The target was a TrbM/KikA/MpfK family conjugal transfer protein from an uncultured Campylobacter species.

Target sequence: MKKLNLFLVGCMFSAVSAFAEAADQLELLQGDKRLACEAILCLSSSEKPAECKPSLHRYFSIKAKKWKNTLKARNNFLKLCPMGQEGEKDEQFTKLRDEILTNLNNPCDVNNLNSNIEYTNDKGKYLNQKNITAKFARVSPKLEGTCAALASSAYTNIRPKYVCDQSFWPIADWNRGYSLRLVDKNIYDAMKAKNPSLVEMIIEKDELGGGDKLKNHQSKVRYYVKEPIKKDCWVLQ

Starting minibinder sequence: DEEEEEEEEEEEEEKIERIKNFMKFLKKFMAFLKREFKENKGNEEVIESIKPLLKIVEKFYKSLKRKLKKLEEE

The predicted pose of the binder on its target:
Amino acid sequence: MKKLNLFLVGCMFSAVSAFAEAADQLELLQGDKRLACEAILCLSSSEKPAECKPSLHRYFSIKAKKWKNTLKARNNFLKLCPMGQEGEKDEQFTKLRDEILTNLNNPCDVNNLNSNIEYTNDKGKYLNQKNITAKFARVSPKLEGTCAALASSAYTNIRPKYVCDQSFWPIADWNRGYSLRLVDKNIYDAMKAKNPSLVEMIIEKDELGGGDKLKNHQSKVRYYVKEPIKKDCWVLQ
Amino acid sequence: DEEEEEEEEEEEEEKIERIKNFMKFLKKFMAFLKREFKENKGNEEVIESIKPLLKIVEKFYKSLKRKLKKLEEE
Repeated sequence: MKKLNLFLVGCMFSAVSAFAEAADQLELLQGDKRLACEAILCLSSSEKPAECKPSLHRYFSIKAKKWKNTLKARNNFLKLCPMGQEGEKDEQFTKLRDEILTNLNNPCDVNNLNSNIEYTNDKGKYLNQKNITAKFARVSPKLEGTCAALASSAYTNIRPKYVCDQSFWPIADWNRGYSLRLVDKNIYDAMKAKNPSLVEMIIEKDELGGGDKLKNHQSKVRYYVKEPIKKDCWVLQ
Repeated sequence: DEEEEEEEEEEEEEKIERIKNFMKFLKKFMAFLKREFKENKGNEEVIESIKPLLKIVEKFYKSLKRKLKKLEEE
């Protein structure tokens, strides 16, 4: 029963594949030919206007159980665009279509790039993942994987650029989204009048005045301006 | 600071070259689509599928040409 089912499934799969190729040739002249060409254009452009939505939705909806099979199916879809198939050989185009665009799991997307966070411990060692030893954080300045390959192609205007200063931030500042800059009370008062959420006053116990803690409890008021930590470090040019 | 100014000039020239290369690719796409339009003049399904592609390519090309003009004017 298993061997007979394997033969029947194999025959049906082979027949479906051959029929799909013949139907693909006919469909090339109608709909999927256009969508494949649109996908190539839209994946290669830093602009993704509304006209790109049908082709990109069609393209990224191509999913198989194994990643290798997803890539093959996506590559076969992009090859439906006859621009590269009609006897003009352009190695830059075939590399873009077959090696670069096919391997994109997602478009080179500044949201995805800006979500790649590097963490270090108190000794400056990089951590494989965020954990309780994380003391510093930044948006990673490394452009890796298929985004780097796409950025190197002559057939795209996608060029991610890192515009932050690559500083690591203390994890407490990172998590709350801003650092504190010490200012005079006059500056604090002016900023607070404008918008109270721009400033922070901290009452801190002064250990320098703590020589006699029972009698000389000194509270020191420090005035701060909140300075947002820039986390949109990757931009498209 | 001659090194810093020279580095910025090279970076801008590289950006201009990449825009020109992508525009060259878009011109190849436009030429292909115009050829398909001519060869399929009697086939309304093919013609209607080509029109949206031409609109996208022309939109990208026009946007890049405007960006290129700004970069070359500074």

All structures and binding outcomes here came from computational prediction, not measurement.

With E14H and F22W in place, predicted binding was weaker than for the starting design, which served as the reference. Both positions lay in the binder's first helix. E14 had formed a salt bridge with target R159, whereas histidine, lacking the negative charge, found no steady partner. W22 lay against the same target residues as F22: S44, S45 and Y155 through N157. The lost salt bridge was the more visible cost, although the larger ring may also have contributed.

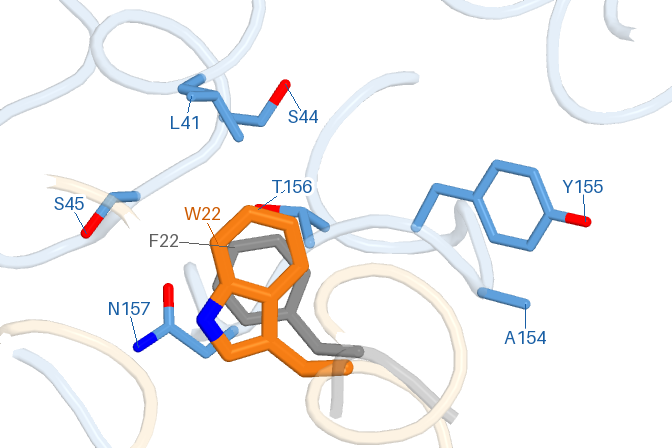
F22W is shown beside target S44, S45 and Y155 through N157, with the old side chain in gray, the new one in orange and target residues in blue. Here and below, any dashes link polar atoms that lie close in one sampled model; the text goes by what most predictions agree on, which may be fewer bonds.

P52W and V57Y, in the second helix, made predicted binding much weaker. P52 had only grazed the target, while tryptophan leaned on target R34 and hydrogen-bonded to E38. Y57 kept valine's contact with target L41 and added a hydrogen bond to the backbone of C37. However, binder F25 lost target L96 and binder F29 lost L41, suggesting that the added bulk disturbed the first helix's hydrophobic contacts.

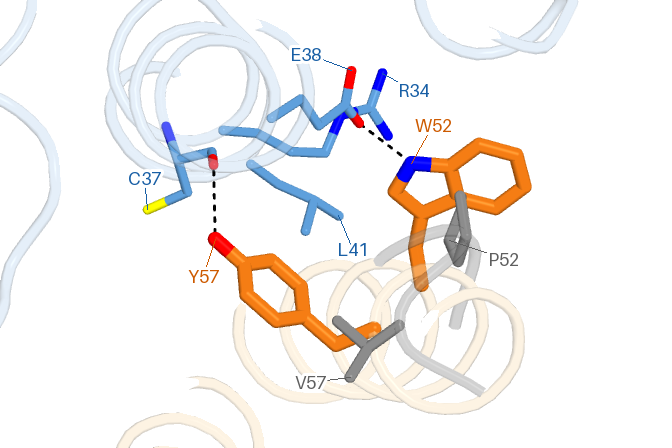
P52W and V57Y are shown with target R34, C37, E38 and L41.

The R35K and F60L candidate was expected to bind about as well as the reference. K35, in the first helix, formed a salt bridge with target E86 where arginine had made no steady contact. L60, in the second, retained the phenylalanine's contacts with target L41, S45, E47 and P49 but no longer reached C42. Either both substitutions mattered little or a gain offset a loss, and neither was kept.

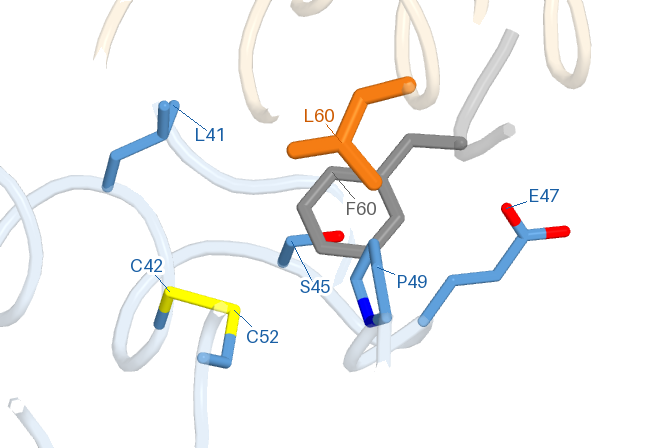
F60L is shown with target L41, C42, S45, E47 and P49.

With F32V and K67R in place, modelled binding was weaker than for the reference. Binder F32 had covered target P82 and M83, but the shorter valine reached only M83. Near the end of the second helix, R67 preserved lysine's hydrogen bond to the backbone of target Q237. Reduced hydrophobic coverage at position 32 was therefore the likelier explanation.

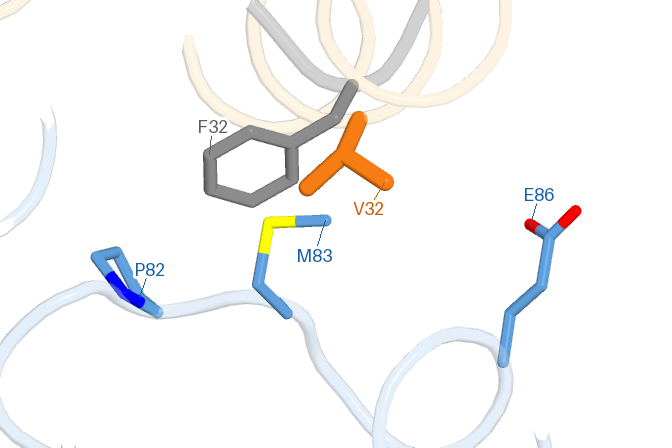
F32V is shown with target P82, M83 and E86.

P52I and L53K weakened predicted binding. Isoleucine at binder position 52 remained as marginal to the interface as proline. K53 kept leucine's contacts with target R34, C37 and E38 and added a hydrogen bond to the R34 backbone. That bond may not have repaid the cost of partly burying a positive charge beside an arginine.

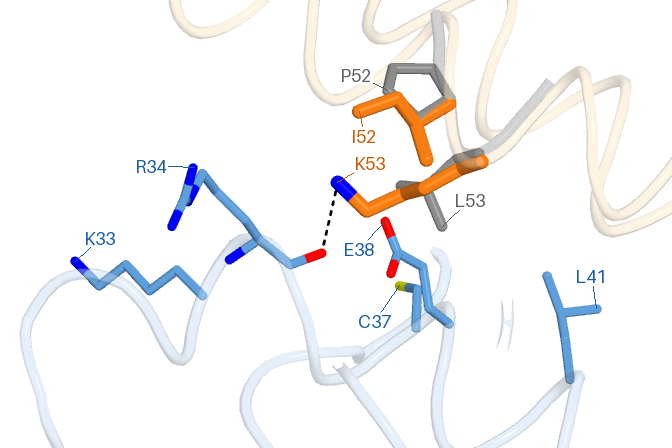
L53K and P52I are shown with target R34, C37 and E38.

The F22Y and F25I candidate was predicted to bind far less avidly than the reference. No reliable bound arrangement emerged, so its contacts could not be compared. In the reference, binder F25 had rested among target M83, F93, L96 and Y155, a largely hydrophobic group that the shorter, branched isoleucine might have filled poorly. The hydroxyl added at position 22 could also have been responsible.

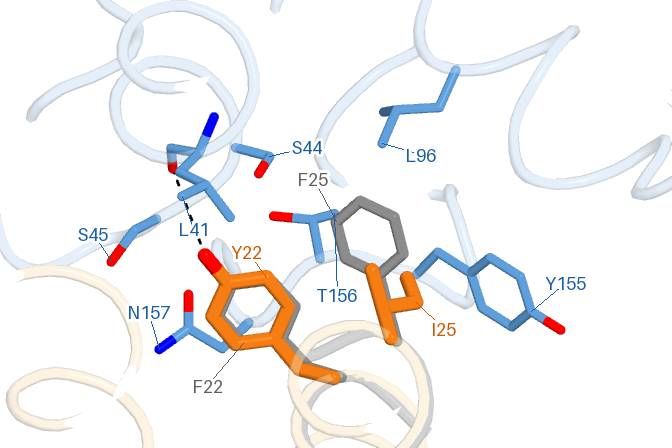
F22Y and F25I are shown with target S44, S45, L96 and Y155 through N157.

With F22T and E36H in place, computed binding was about the same as for the reference. T22 gave up target S44 and S45 but stayed against Y155 and T156 and hydrogen-bonded to the backbone of T156 and N157. Farther along the first helix, E36 had only brushed target K33, whereas histidine contacted E27 and L29 and bonded to the E27 backbone. A ring at position 22 thus seemed dispensable, at least alongside H36. The reference was retained.

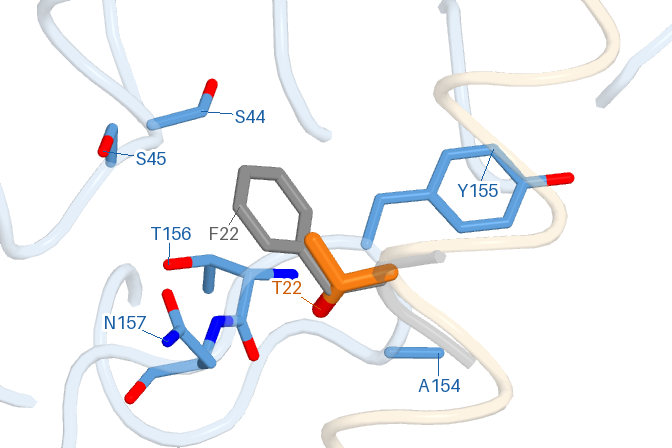
F22T is shown with target S44, S45, Y155, T156 and N157.

E45Q and I56K, both in the second helix, made modelled binding much weaker. Q45 lost the glutamate's hydrogen bond to target Q30. I56 had lain against target E38 and E51, but lysine lay against L41, P49 and E51 and formed no salt bridge. The bridge from binder K59 to target E51 disappeared, as did the hydrogen bond from binder S63 to target E47. Nearby acidic residues had apparently not made position 56 a favorable site for a positive charge.

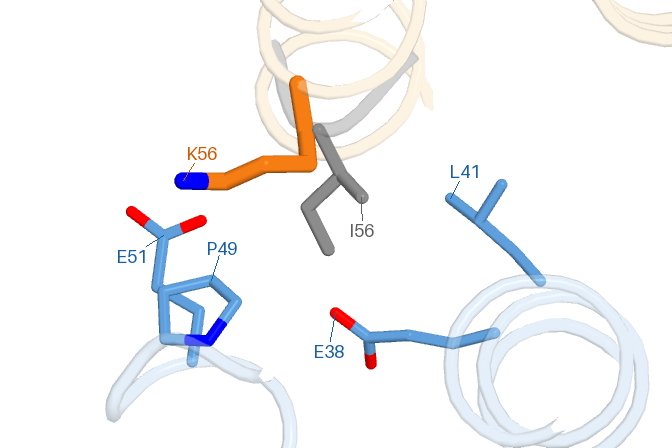
I56K is shown with target E38, L41, P49 and E51.

The F22N and F25I candidate was expected to bind far less avidly than the reference. Again, the complex could not be modelled reliably. Both candidates with this result shared F25I, while a small polar residue at position 22 had been tolerated in another. This pointed toward a need for phenylalanine at binder position 25, although F25I was never tested alone.

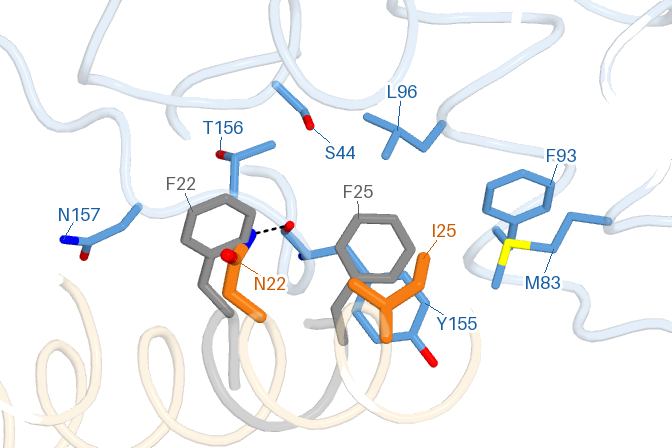
F22N and F25I are shown with target M83, F93, L96 and Y155 through N157.

With S49P and K59V in place, predicted binding was much weaker than for the reference. Binder S49 had rested against target R34, which proline scarcely reached, and V59 could not replace lysine's salt bridge with target E51. Proline, lacking a backbone amide hydrogen, may also have distorted the second helix. The distant bridge between binder E14 and target R159 was lost as well.

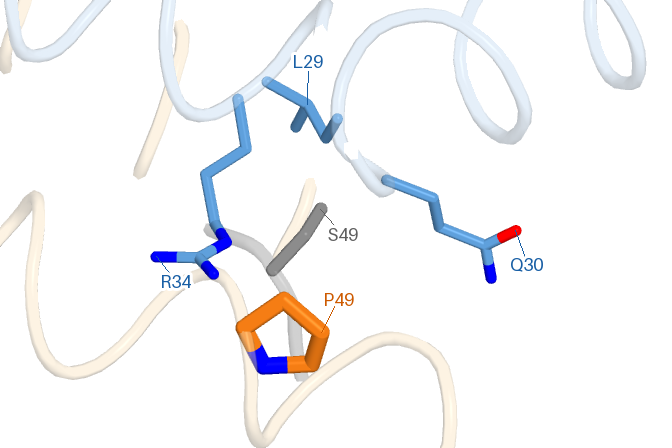
S49P is shown with target L29, Q30 and R34.

E36Y and I56L made predicted binding stronger. Where binder E36 had made little contact, tyrosine lay against target L29 and hydrogen-bonded to the E27 backbone. L56 kept isoleucine's contact with target E38 but not with E51, and binder E45, V46 and S49 settled against target L28. The ring's added contact surface and leucine's greater preference for helices were both plausible contributors. This candidate became the reference, and both substitutions were carried forward.

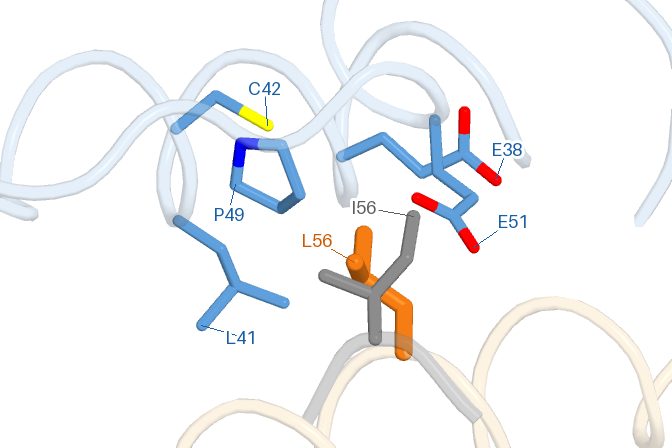
I56L is shown with target E38, L41 and E51.

The L33S and L56G candidate was predicted to bind far less avidly than the new reference. In the binder's first helix, L33 had hardly contacted the target, and serine gained a contact with target M83. Glycine at 56 removed the side chain that had lain against target E38, and binder Y36 lost its bond to the target E27 backbone. Besides shrinking the interface, exchanging leucines for residues less suited to helices may have loosened the binder itself.

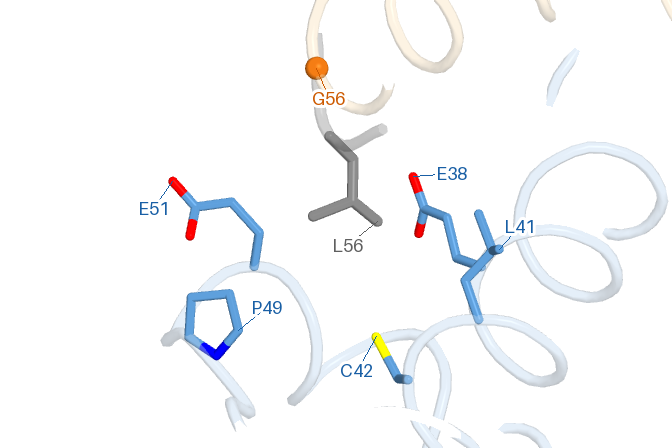
L56G is shown with target E38, L41 and E51.

With E45W and P52W in place, modelled binding was about the same as for the reference, which was retained. W45 exchanged glutamate's contact with target L28 for A23, L26 and E27. W52 lay against target R34 and E51 and hydrogen-bonded to E38. Meanwhile, binder F29 lost target C81 and binder Y36 lost its bond to target E27, possibly cancelling the gains. The tolerance of P52W here cast suspicion on V57Y in the earlier pairing, although the backgrounds differed.

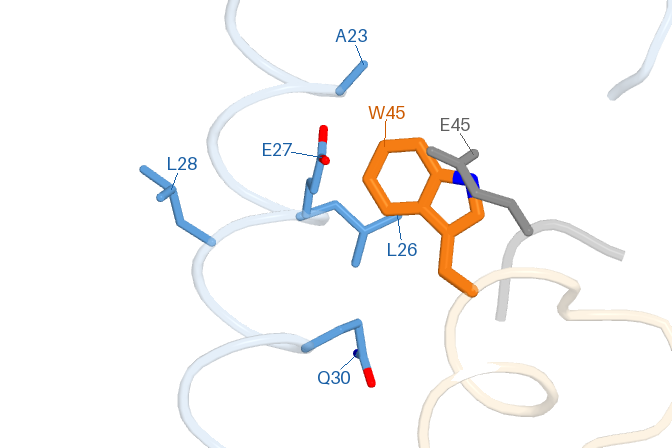
E45W is shown with target A23, L26, E27 and L28.

R18K and L53V strengthened predicted binding. Binder R18 had hydrogen-bonded to the backbone of target A151 while holding its charge close to R159. Lysine bonded to the backbones of both A151 and S153 and lay along T156, N157 and R159, apparently without that close approach of like charges. V53 kept leucine's contact with target C37 and added R34. Binder E11 and K15 also gained contacts with target R159, while binder Y36 traded its E27 bond for contact with P82. Eased repulsion was a plausible cause, but the valine's share could not be separated. This candidate became the reference.

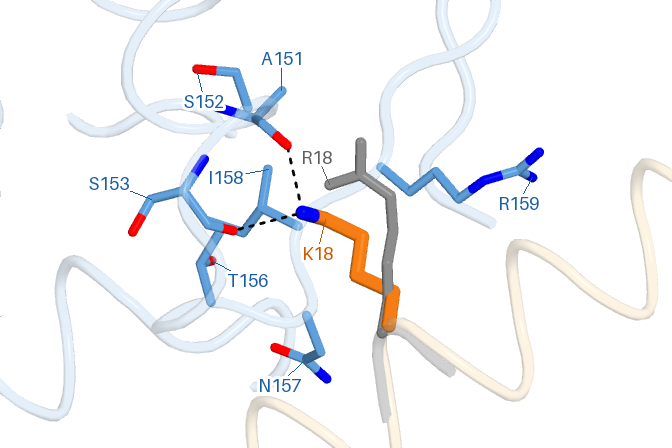
R18K is shown with target A151, S153, T156, N157 and R159.

The L26A and I50M candidate was expected to bind about as well as the reference. In the first helix, L26 had only skimmed target L41, so alanine sacrificed little direct contact. In the second, M50 kept isoleucine's contact with target R34 and exchanged K33 for C37 and P82. Small gains and losses elsewhere seemed to balance, and neither substitution was kept.

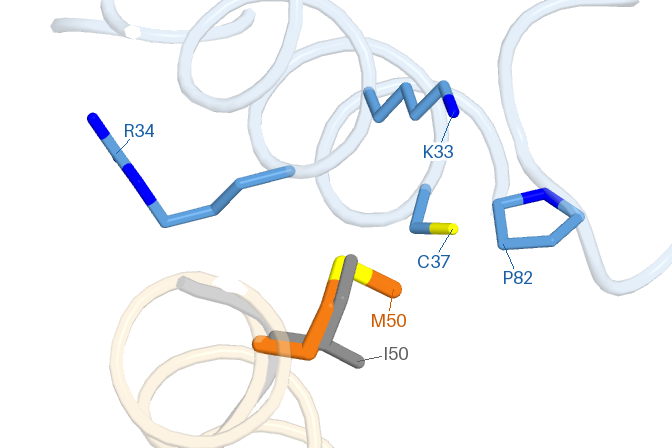
I50M is shown with target K33, R34, C37 and P82.

The best design overall carried R18K, E36Y, L53V and I56L. Its interface was modelled with confidence, and its predicted binding was far stronger than that of the starting design.

Final sequence: DEEEEEEEEEEEEEKIEKIKNFMKFLKKFMAFLKRYFKENKGNEEVIESIKPVLKLVEKFYKSLKRKLKKLEEE

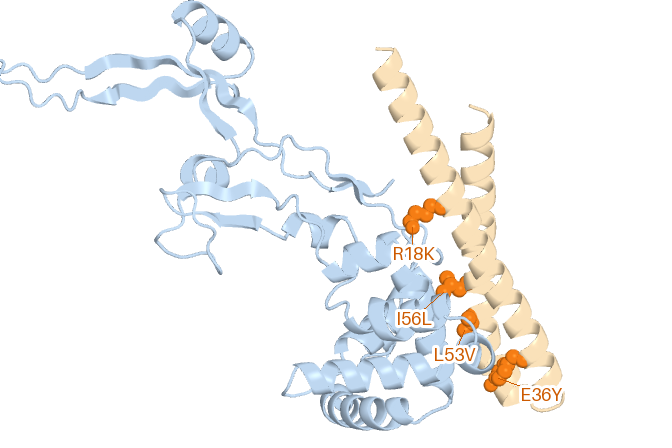
The final complex is shown with the target in pale blue, the binder in pale orange and the side chains that differ from the start as orange spheres.

The predictions favored an aromatic face on the binder's first helix: F25 against target F93, L96 and Y155, F32 over P82 and M83, and Y36 beside P82. Binder F29, never substituted, covered target C37, L41, C81 and M83. On the second helix, they favored modest aliphatic side chains at 53, 56 and 57, facing target R34, C37, E38 and L41. Binder position 60 accepted phenylalanine or leucine, and position 22 phenylalanine or threonine.

Around this core, the favored design matched charges, pairing binder E11, E14, K28, R35 and K59 with target K161, R159, D90, E86 and E51, respectively. Lysine at binder position 18 engaged the target backbone near R159. The predictions disfavored candidates that shrank F25 or F32, put lysine at 53 or 56, glycine at 56, tyrosine at 57 or proline at 49, or removed the salt bridges of E14 or K59. Because substitutions were made in pairs, these preferences remained inferences about individual positions.